# Mutating a minibinder against a YaeQ family protein

The target was a YaeQ family protein from Gammaproteobacteria incertae sedis.

Target sequence: MAEKSTIYRATINLSDIDRGVYTEQQLTLACHPSETMERLLVRIIAYCLCFEETLEFTKGICEGTSPDIWMRDQDGRILHWLEVGLPTPERIQEACRRAKHATFYLYGQHLDRWLQMHGEKLTALSRLQLFRIEADFLKSLVNSASRKMSWTVTQTEGTLYLSDGTQDLTTPITLIKLP

Starting binder sequence: MRRRNDREAEERRRRRRYYGRGKEAFMSMAEQIMGRPLDEDEVEDILSDPEKLEEFEEKLRRFLREKRRRRRRR

Modelled complex:
């Protein structure tokens, strides 16, 4: 029998001061058994940081040809490809070929090694942004995660301020400079 | 010198958008940053005027920058 995804619901009060976007969003996300809680939360963070009204979650890791989140125009052209984790350089290059802009939120204990191994292959990709999310921030957020979450999220000047109702977290979201 | 992109700044002001309960999100965020309740009429006045909103947003950025400076020194 196929394993069932777990449904998570998140109410997000988002204030992106730099983009002037202020919104409340109600999100319902499926988390496949092979997806960690950490990855689920980073998908939500990516959605917040890149919010546009037409931004859509996909089936994510269950559908290998799609990003985690995208924005498409009326013709189906991909305007923004958002993905989380540590993909292969080939995956990143494909995202940049298929989309006008591609943004990746990178995290985890292997990130520094990943950058050392792959960074040079990516330096010429002008459509690409890579951001680091800090491990301590994610650990704190995972520790309080539940099936229903309510976050207040503020972003400005490369810094994310997040309250999940039990703690107030602050972390840089750092644009990675490639060699 | 600095290259000032007045067109880019104007586009950001024109693109401010409030979705769902976006005004409540703004008010809650502002109160959290400033550490006190805000008058709903004051908030509505700020939100109705692009110049007031830009000034207020910069004020909030200054508050947040000071908080980050204090955290780094600790």
């Amino acid at each position: 029998m196929a394993e069932k995804s777990t449904i998570y619901r998140a109410t997000i009060n988002l204030s992106d001061i730099d983009r002037g976007v202020y919104t409340e969003q109600q999100l319902t996300l499926a988390c496949h058994p092979s997806e960690t809680m950490e990855r689920l939360l980073v998908r939500i963070i990516a959605y917040c940081l890149c919010f546009e009204e037409t931004l859509e979650f996909t089936k994510g890791i269950c559908e290998g040809t799609s990003p985690d989140i995208w924005m498409r125009d009326q013709d189906g052209r991909i305007l923004h490809w958002l993905e989380v984790g540590l993909p292969t350089p080939e995956r990143i290059q494909e995202a940049c070929r298929r989309a006008k802009h591609a943004t990746f939120y990178l995290y985890g204990q292997h990130l520094d090694r990943w950058l050392q191994m792959h960074g040079e292959k990516l330096t010429a990709l002008s459509r690409l942004q890579l951001f680091r999310i800090e491990a301590d921030f994610l650990k704190s957020l995972v520790n309080s995660a539940s099936r229903k979450m309510s976050w207040t999220v503020t972003q400005t000047e490369g810094t994310l301020y997040l309250s999940d109702g039990t703690q107030d977290l602050t972390t840089p979201i750092t644009l990675i400079k490639l060699p | 010198m600095r290259r000032r992109n007045d067109r880019e700044a104007e586009e950001r002001r024109r693109r401010r958008r409030y979705y769902g309960r976006g005004k409540e999100a703004f008010m809650s965020m502002a109160e959290q940053i400033m550490g006190r309740p805000l008058d709903e009429d004051e908030v509505e006045d700020i939100l109705s005027d692009p110049e007031k909103l830009e000034e207020f947003e910069e004020k909030l950025r200054r508050f947040l920058r000071e908080k980050r400076r204090r955290r780094r020194r600790r």

All structures and binding outcomes here were computed, and none was tested by experiment.

## Helix 3 and the arginine contacts

Round 1 made L64W in binder helix 3, where leucine lay against target Y161. The predicted verdict was a large impairment relative to the starting design, which remained the reference (the best design so far). Tryptophan reached target T154 and T156 too, but binder R61 lost its salt bridge to target D18 and its hydrogen bond to T156. The bulky ring probably disturbed its neighbours.

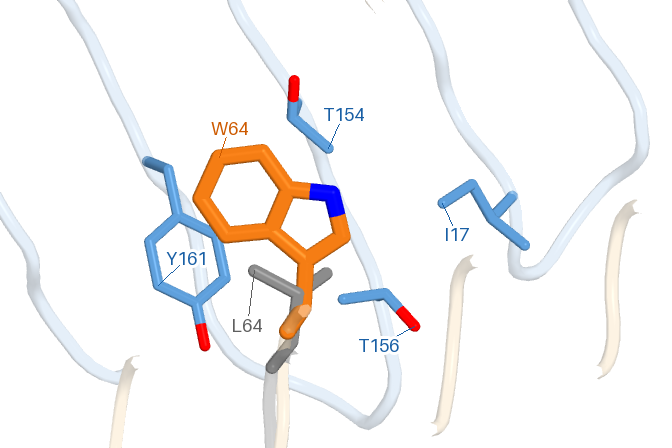
L64W beside target T154, T156 and Y161, with the old side chain gray, the new one orange and target residues blue. Throughout, dashed lines are the polar contacts of just the one model drawn; the text follows the consensus of the predictions, so the two can differ.

Round 2 tried R17H+R21E+R65N. These arginines, the first two in helix 1 and the third in helix 3, formed salt bridges with target E52, E24 and E157, respectively. With the mutations in place, predicted binding was far weaker than for the reference. No reliable bound arrangement emerged. Removing positive charge opposite acidic residues was a plausible cause, though no single mutation could be blamed.

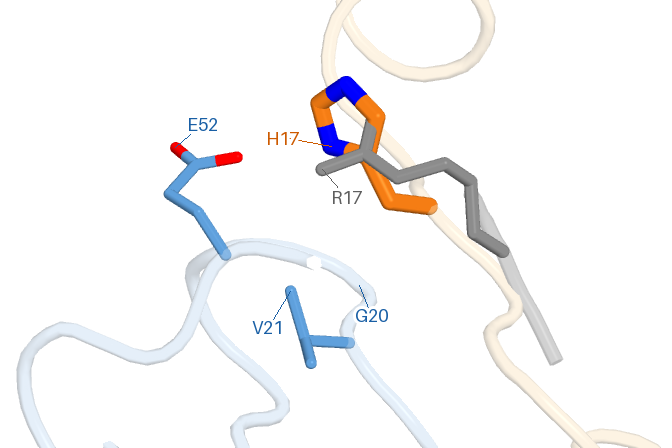
R17H near target G20, V21 and E52.

## Helix 1 along the target's Y22 strand

Round 3 made G22A, at a glycine that only grazed target Y22, T23 and E24. Under this mutation, predicted affinity held steady, and the reference stayed. The added methyl group met target Y22, apparently too small a gain to matter.

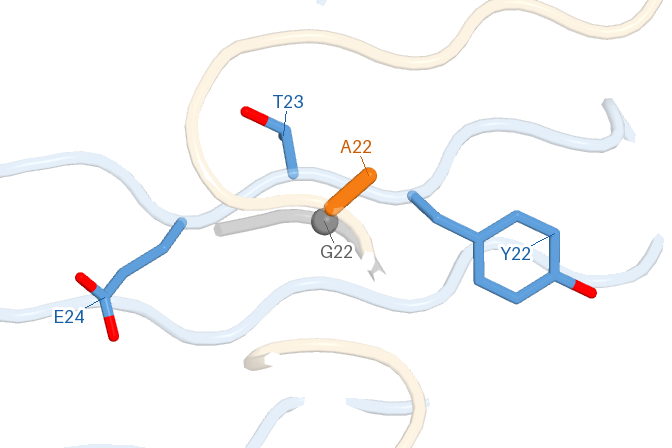
G22A beside target Y22, T23 and E24.

Round 4 tested Y19M. The tyrosine contacted target T23, F51 and E53 and made backbone hydrogen bonds with Y22 and T23. With methionine, modelled binding came out about equal to the reference, and the mutation was not kept. Binder M19 found no lasting partner, and binder R17 lost its backbone bonds to target G20 and Y22. These contacts seemed dispensable, however convincing they looked.

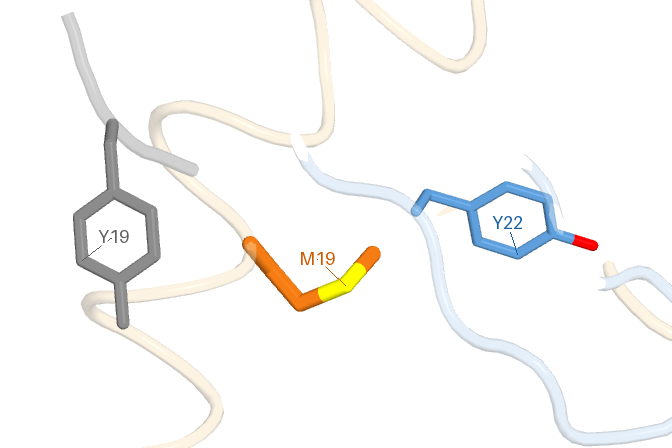
Y19M near target Y22, with the old binder laid onto the new pose.

## Both helices around target D18 and Y22

Round 5 combined R17K+R61D. Binder R17 bonded to the backbone of target G20 and Y22 and paired with E52, while binder R61 paired with target D18 and contacted T156 and E157. On this prediction, the pair made binding far weaker. The binder could not be placed with confidence. An aspartate near target D18 and E157 was likely repelled, although its effect was not isolated.

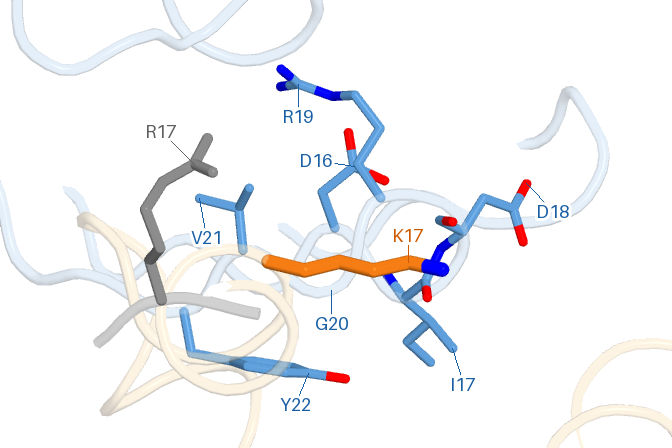
R17K beside target residues D16 through Y22, with the variant laid onto the earlier design's pose.

Round 6 introduced Y18I+R61K+R65F. Binder Y18 rested on target Y22, and the arginines paired with target D18 and E157. The computed verdict was a large impairment. Again there was no dependable structure to inspect. Lysine preserved the charge at position 61, so the cost may have come from losing arginine's hydrogen-bonding geometry, the R65 salt bridge or the Y18 ring.

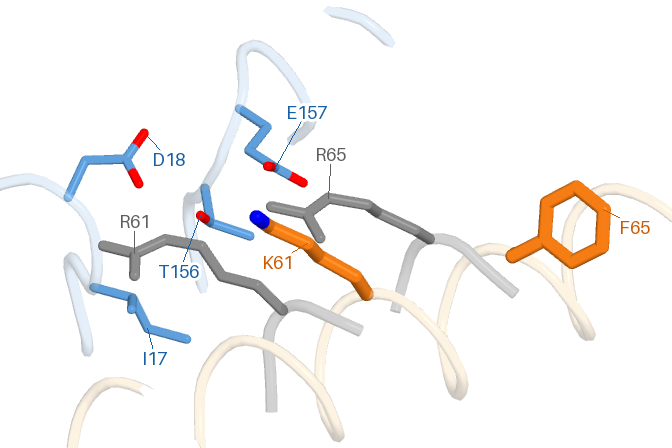
R61K+R65F near target D18, T156 and E157, with the variant laid onto the earlier design's pose.

## Around target N13, S15 and Y22

Round 7 made G22K+M29T+Q32M along helix 1. Binder M29 lay against target S15 and T154, whereas G22 only brushed the target's Y22 strand and Q32 skimmed target T152, S163 and D168. With these in place, predicted binding was stronger, and the variant became the reference.

Binder K22 now leaned on target Y22, T29 hydrogen-bonded to target S15, and M32 met target T152, although R17 lost its backbone bonds. Threonine probably suited the target's small hydroxyl side chains, while lysine and methionine offered long, flexible chains for packing. The credit could not be divided among them.

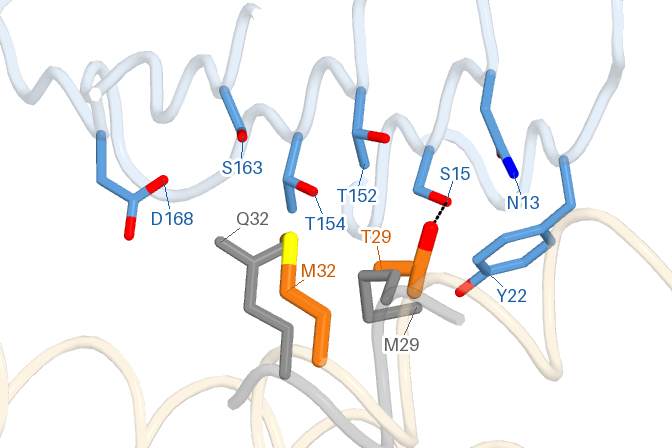
M29T+Q32M among target S15, T152, T154, S163 and D168.

Round 8 tried E24P+A25M. Binder E24 scarcely reached target N13, and A25 sat against target Y22 and T23. Under this pair, computed affinity went down sharply. No trustworthy pose remained. Proline lacks the amide hydrogen a helix needs, and methionine may have overfilled the alanine's space, so either could have been responsible.

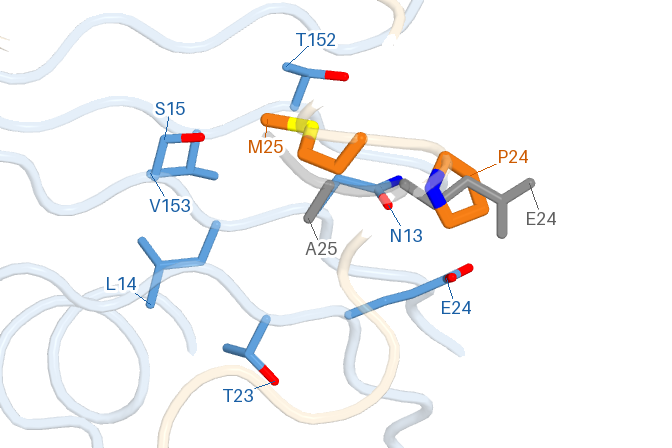
E24P+A25M near target N13, S15, T23 and E24.

Round 9 tested A25S+R68F+R71K. Besides the alanine against target Y22 and T23, it replaced two helix 3 arginines: R68 hydrogen-bonded to target T159 and Y161, and R71 to target T170 and the D168 backbone. With these mutations, predicted binding came out far weaker than for the reference.

Binder S25 hydrogen-bonded to target N13 and nearby backbone, while F68 and K71 offered only packing around target D168. The binder shifted, and its R61 lost the salt bridge to target D18. The new bonds apparently could not repay those surrendered.

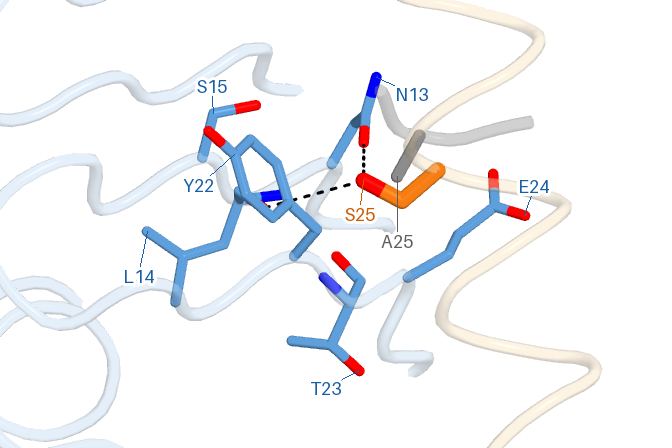
A25S among target N13, L14, Y22 and T23.

Round 10 combined K22V+A25F+E57Q. All three original residues touched target Y22, and E57, in helix 3, also hydrogen-bonded to it and contacted target I17. On this prediction, the combination made binding much weaker. Binder V22 kept target Y22, Q57 kept only target I17, and F25 pressed on target S15 and Y22. Meanwhile, binder T29 lost target S15, and M32 lost target T152. Phenylalanine may have wedged helix 1 away, consistent with position 25 having little room.

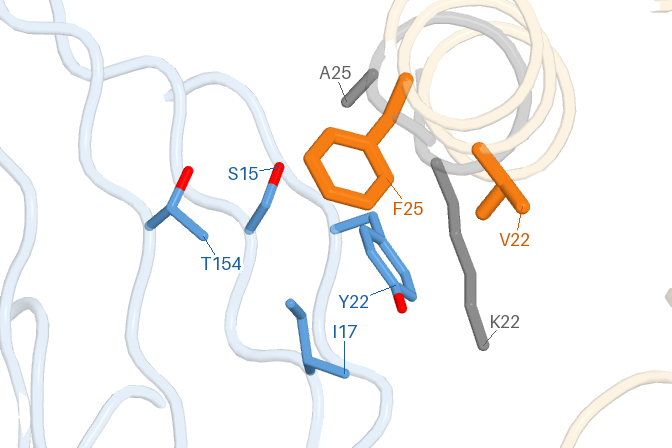
K22V+A25F near target S15, I17 and Y22, with the old binder laid onto the new pose.

Round 11 made E57S alone, removing the glutamate that contacted target I17 and Y22. The predicted verdict was essentially no change, and the reference stayed. Serine hardly reached either partner, suggesting that these contacts mattered little and that the lost E57 hydrogen bond did not explain round 10.

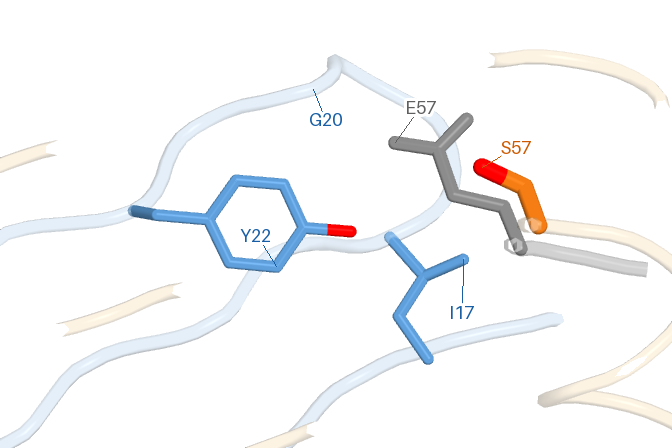
E57S near target I17, G20 and Y22.

## The target's glutamates E157 and E24

Round 12 tested R65Y, at the helix 3 arginine paired with target E157. With tyrosine in place, modelled binding was weaker than for the reference. It merely brushed target Y161, and binder R68 lost its hydrogen bond to that residue. This single mutation suggested that the salt bridge was useful, in keeping with rounds 2 and 6.

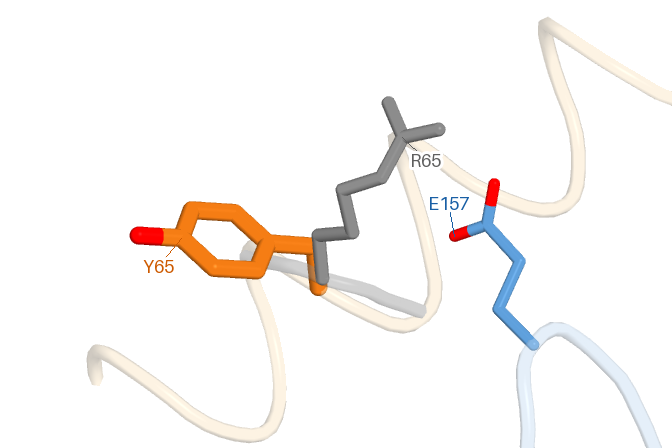
R65Y beside target E157.

Round 13 made E24K, reversing the charge of a helix 1 residue that only grazed target N13. Under this mutation, predicted affinity went up, and the variant became the reference. Binder K24 formed a salt bridge with the target's own E24. Binder R21 gained a backbone hydrogen bond with that glutamate and a salt bridge with target E53. Turning repulsion into attraction likely helped seat the helix.

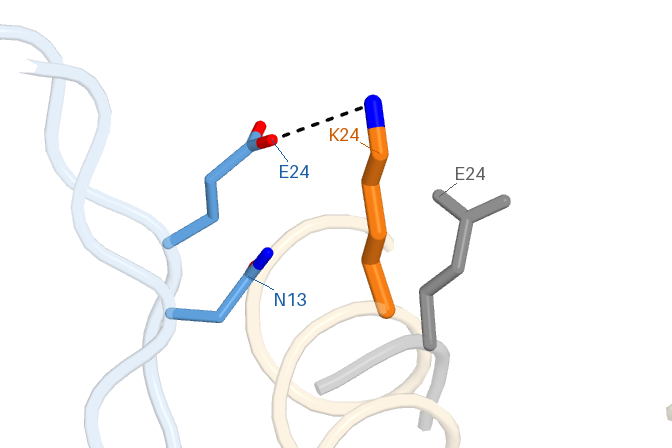
Binder E24K near target N13 and E24.

## Helix 3 over target Y161 and D168

Round 14 combined L64A+K67F. The leucine rested on target Y161, and the lysine had no consistent partner. With this pair, computed binding came out stronger than for the reference, and both were carried forward.

Binder A64 still touched target Y161 and added a backbone hydrogen bond to it, while F67 lay against target Y161 and D168. In helix 1, M32 also reached target Y161, and T29 hydrogen-bonded to target T154. A smaller residue at 64 may have let the tyrosine settle beside the new ring. That would fit the L64W result, though neither mutation was tested alone.

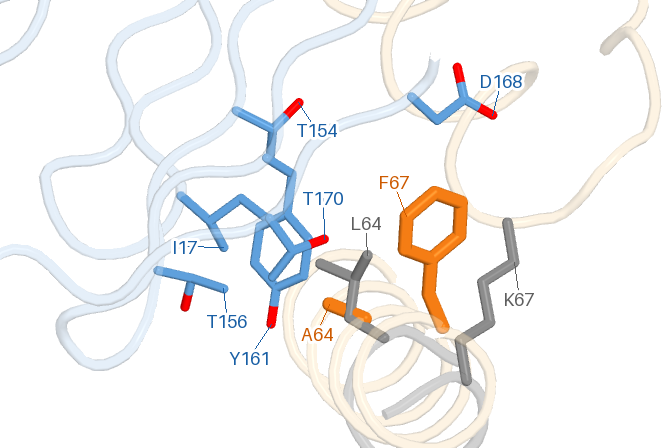
L64A+K67F near target T154, T156, Y161 and D168.

Round 15 tried R21Q+R36V+R71V. Binder R21 contacted target E24 and bonded to its backbone, R36 sat in a loop with no stable target contact, and R71 paired with target D168. On this prediction, the mutations made binding little different, and they were not kept. Binder Q21 still touched target E24 without the backbone bond, V36 stayed unengaged, and V71 lay against target D168, L169 and T170. New packing may have offset the lost polar contacts.

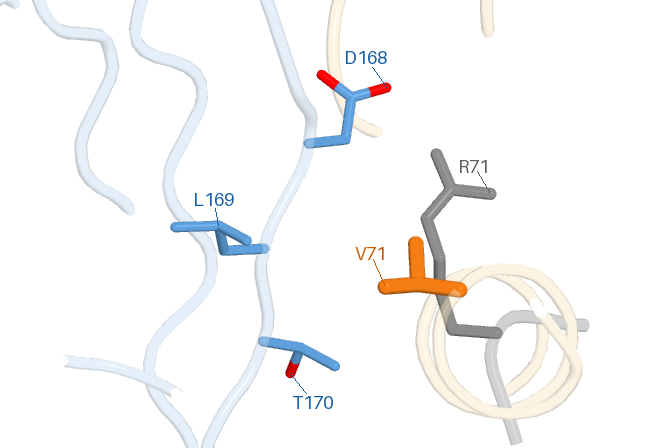
R71V beside target D168, L169 and T170.

## The whole interface

The best design came from round 14. It carried G22K+E24K+M29T+Q32M+L64A+K67F and was predicted to bind far better than the start.

Final binder sequence: MRRRNDREAEERRRRRRYYGRKKKAFMSTAEMIMGRPLDEDEVEDILSDPEKLEEFEEKLRRFAREFRRRRRRR

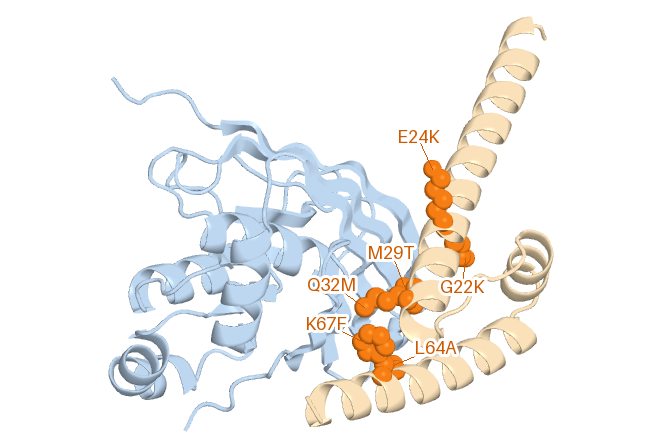
The final complex, with the target pale blue, the binder pale orange and side chains that differ from the start as orange spheres.

The predictions favored two helices laid across the target's strands. In helix 1, they preferred a positive residue at 24 facing target E24, the only gain traced to a single mutation. They also favored, as a set, lysine at 22 against target Y22, threonine at 29 bonding to target S15 and T154, and methionine at 32 reaching target T152 and Y161. In helix 3, they favored a small residue at 64 together with an aromatic one at 67 around target Y161, flanked by arginines at 61, 65 and 68 for target D18, E157 and T159. Of those arginines, only R65 was tested alone.

Binder positions 19 and 57 tolerated losing their contacts. The predictions argued against great bulk at 64 and against giving up the salt bridge at 65. Less certainly, because the mutations came in groups, they disfavored anything larger than alanine at 25, proline within helix 1, and acidic side chains opposite the target's own.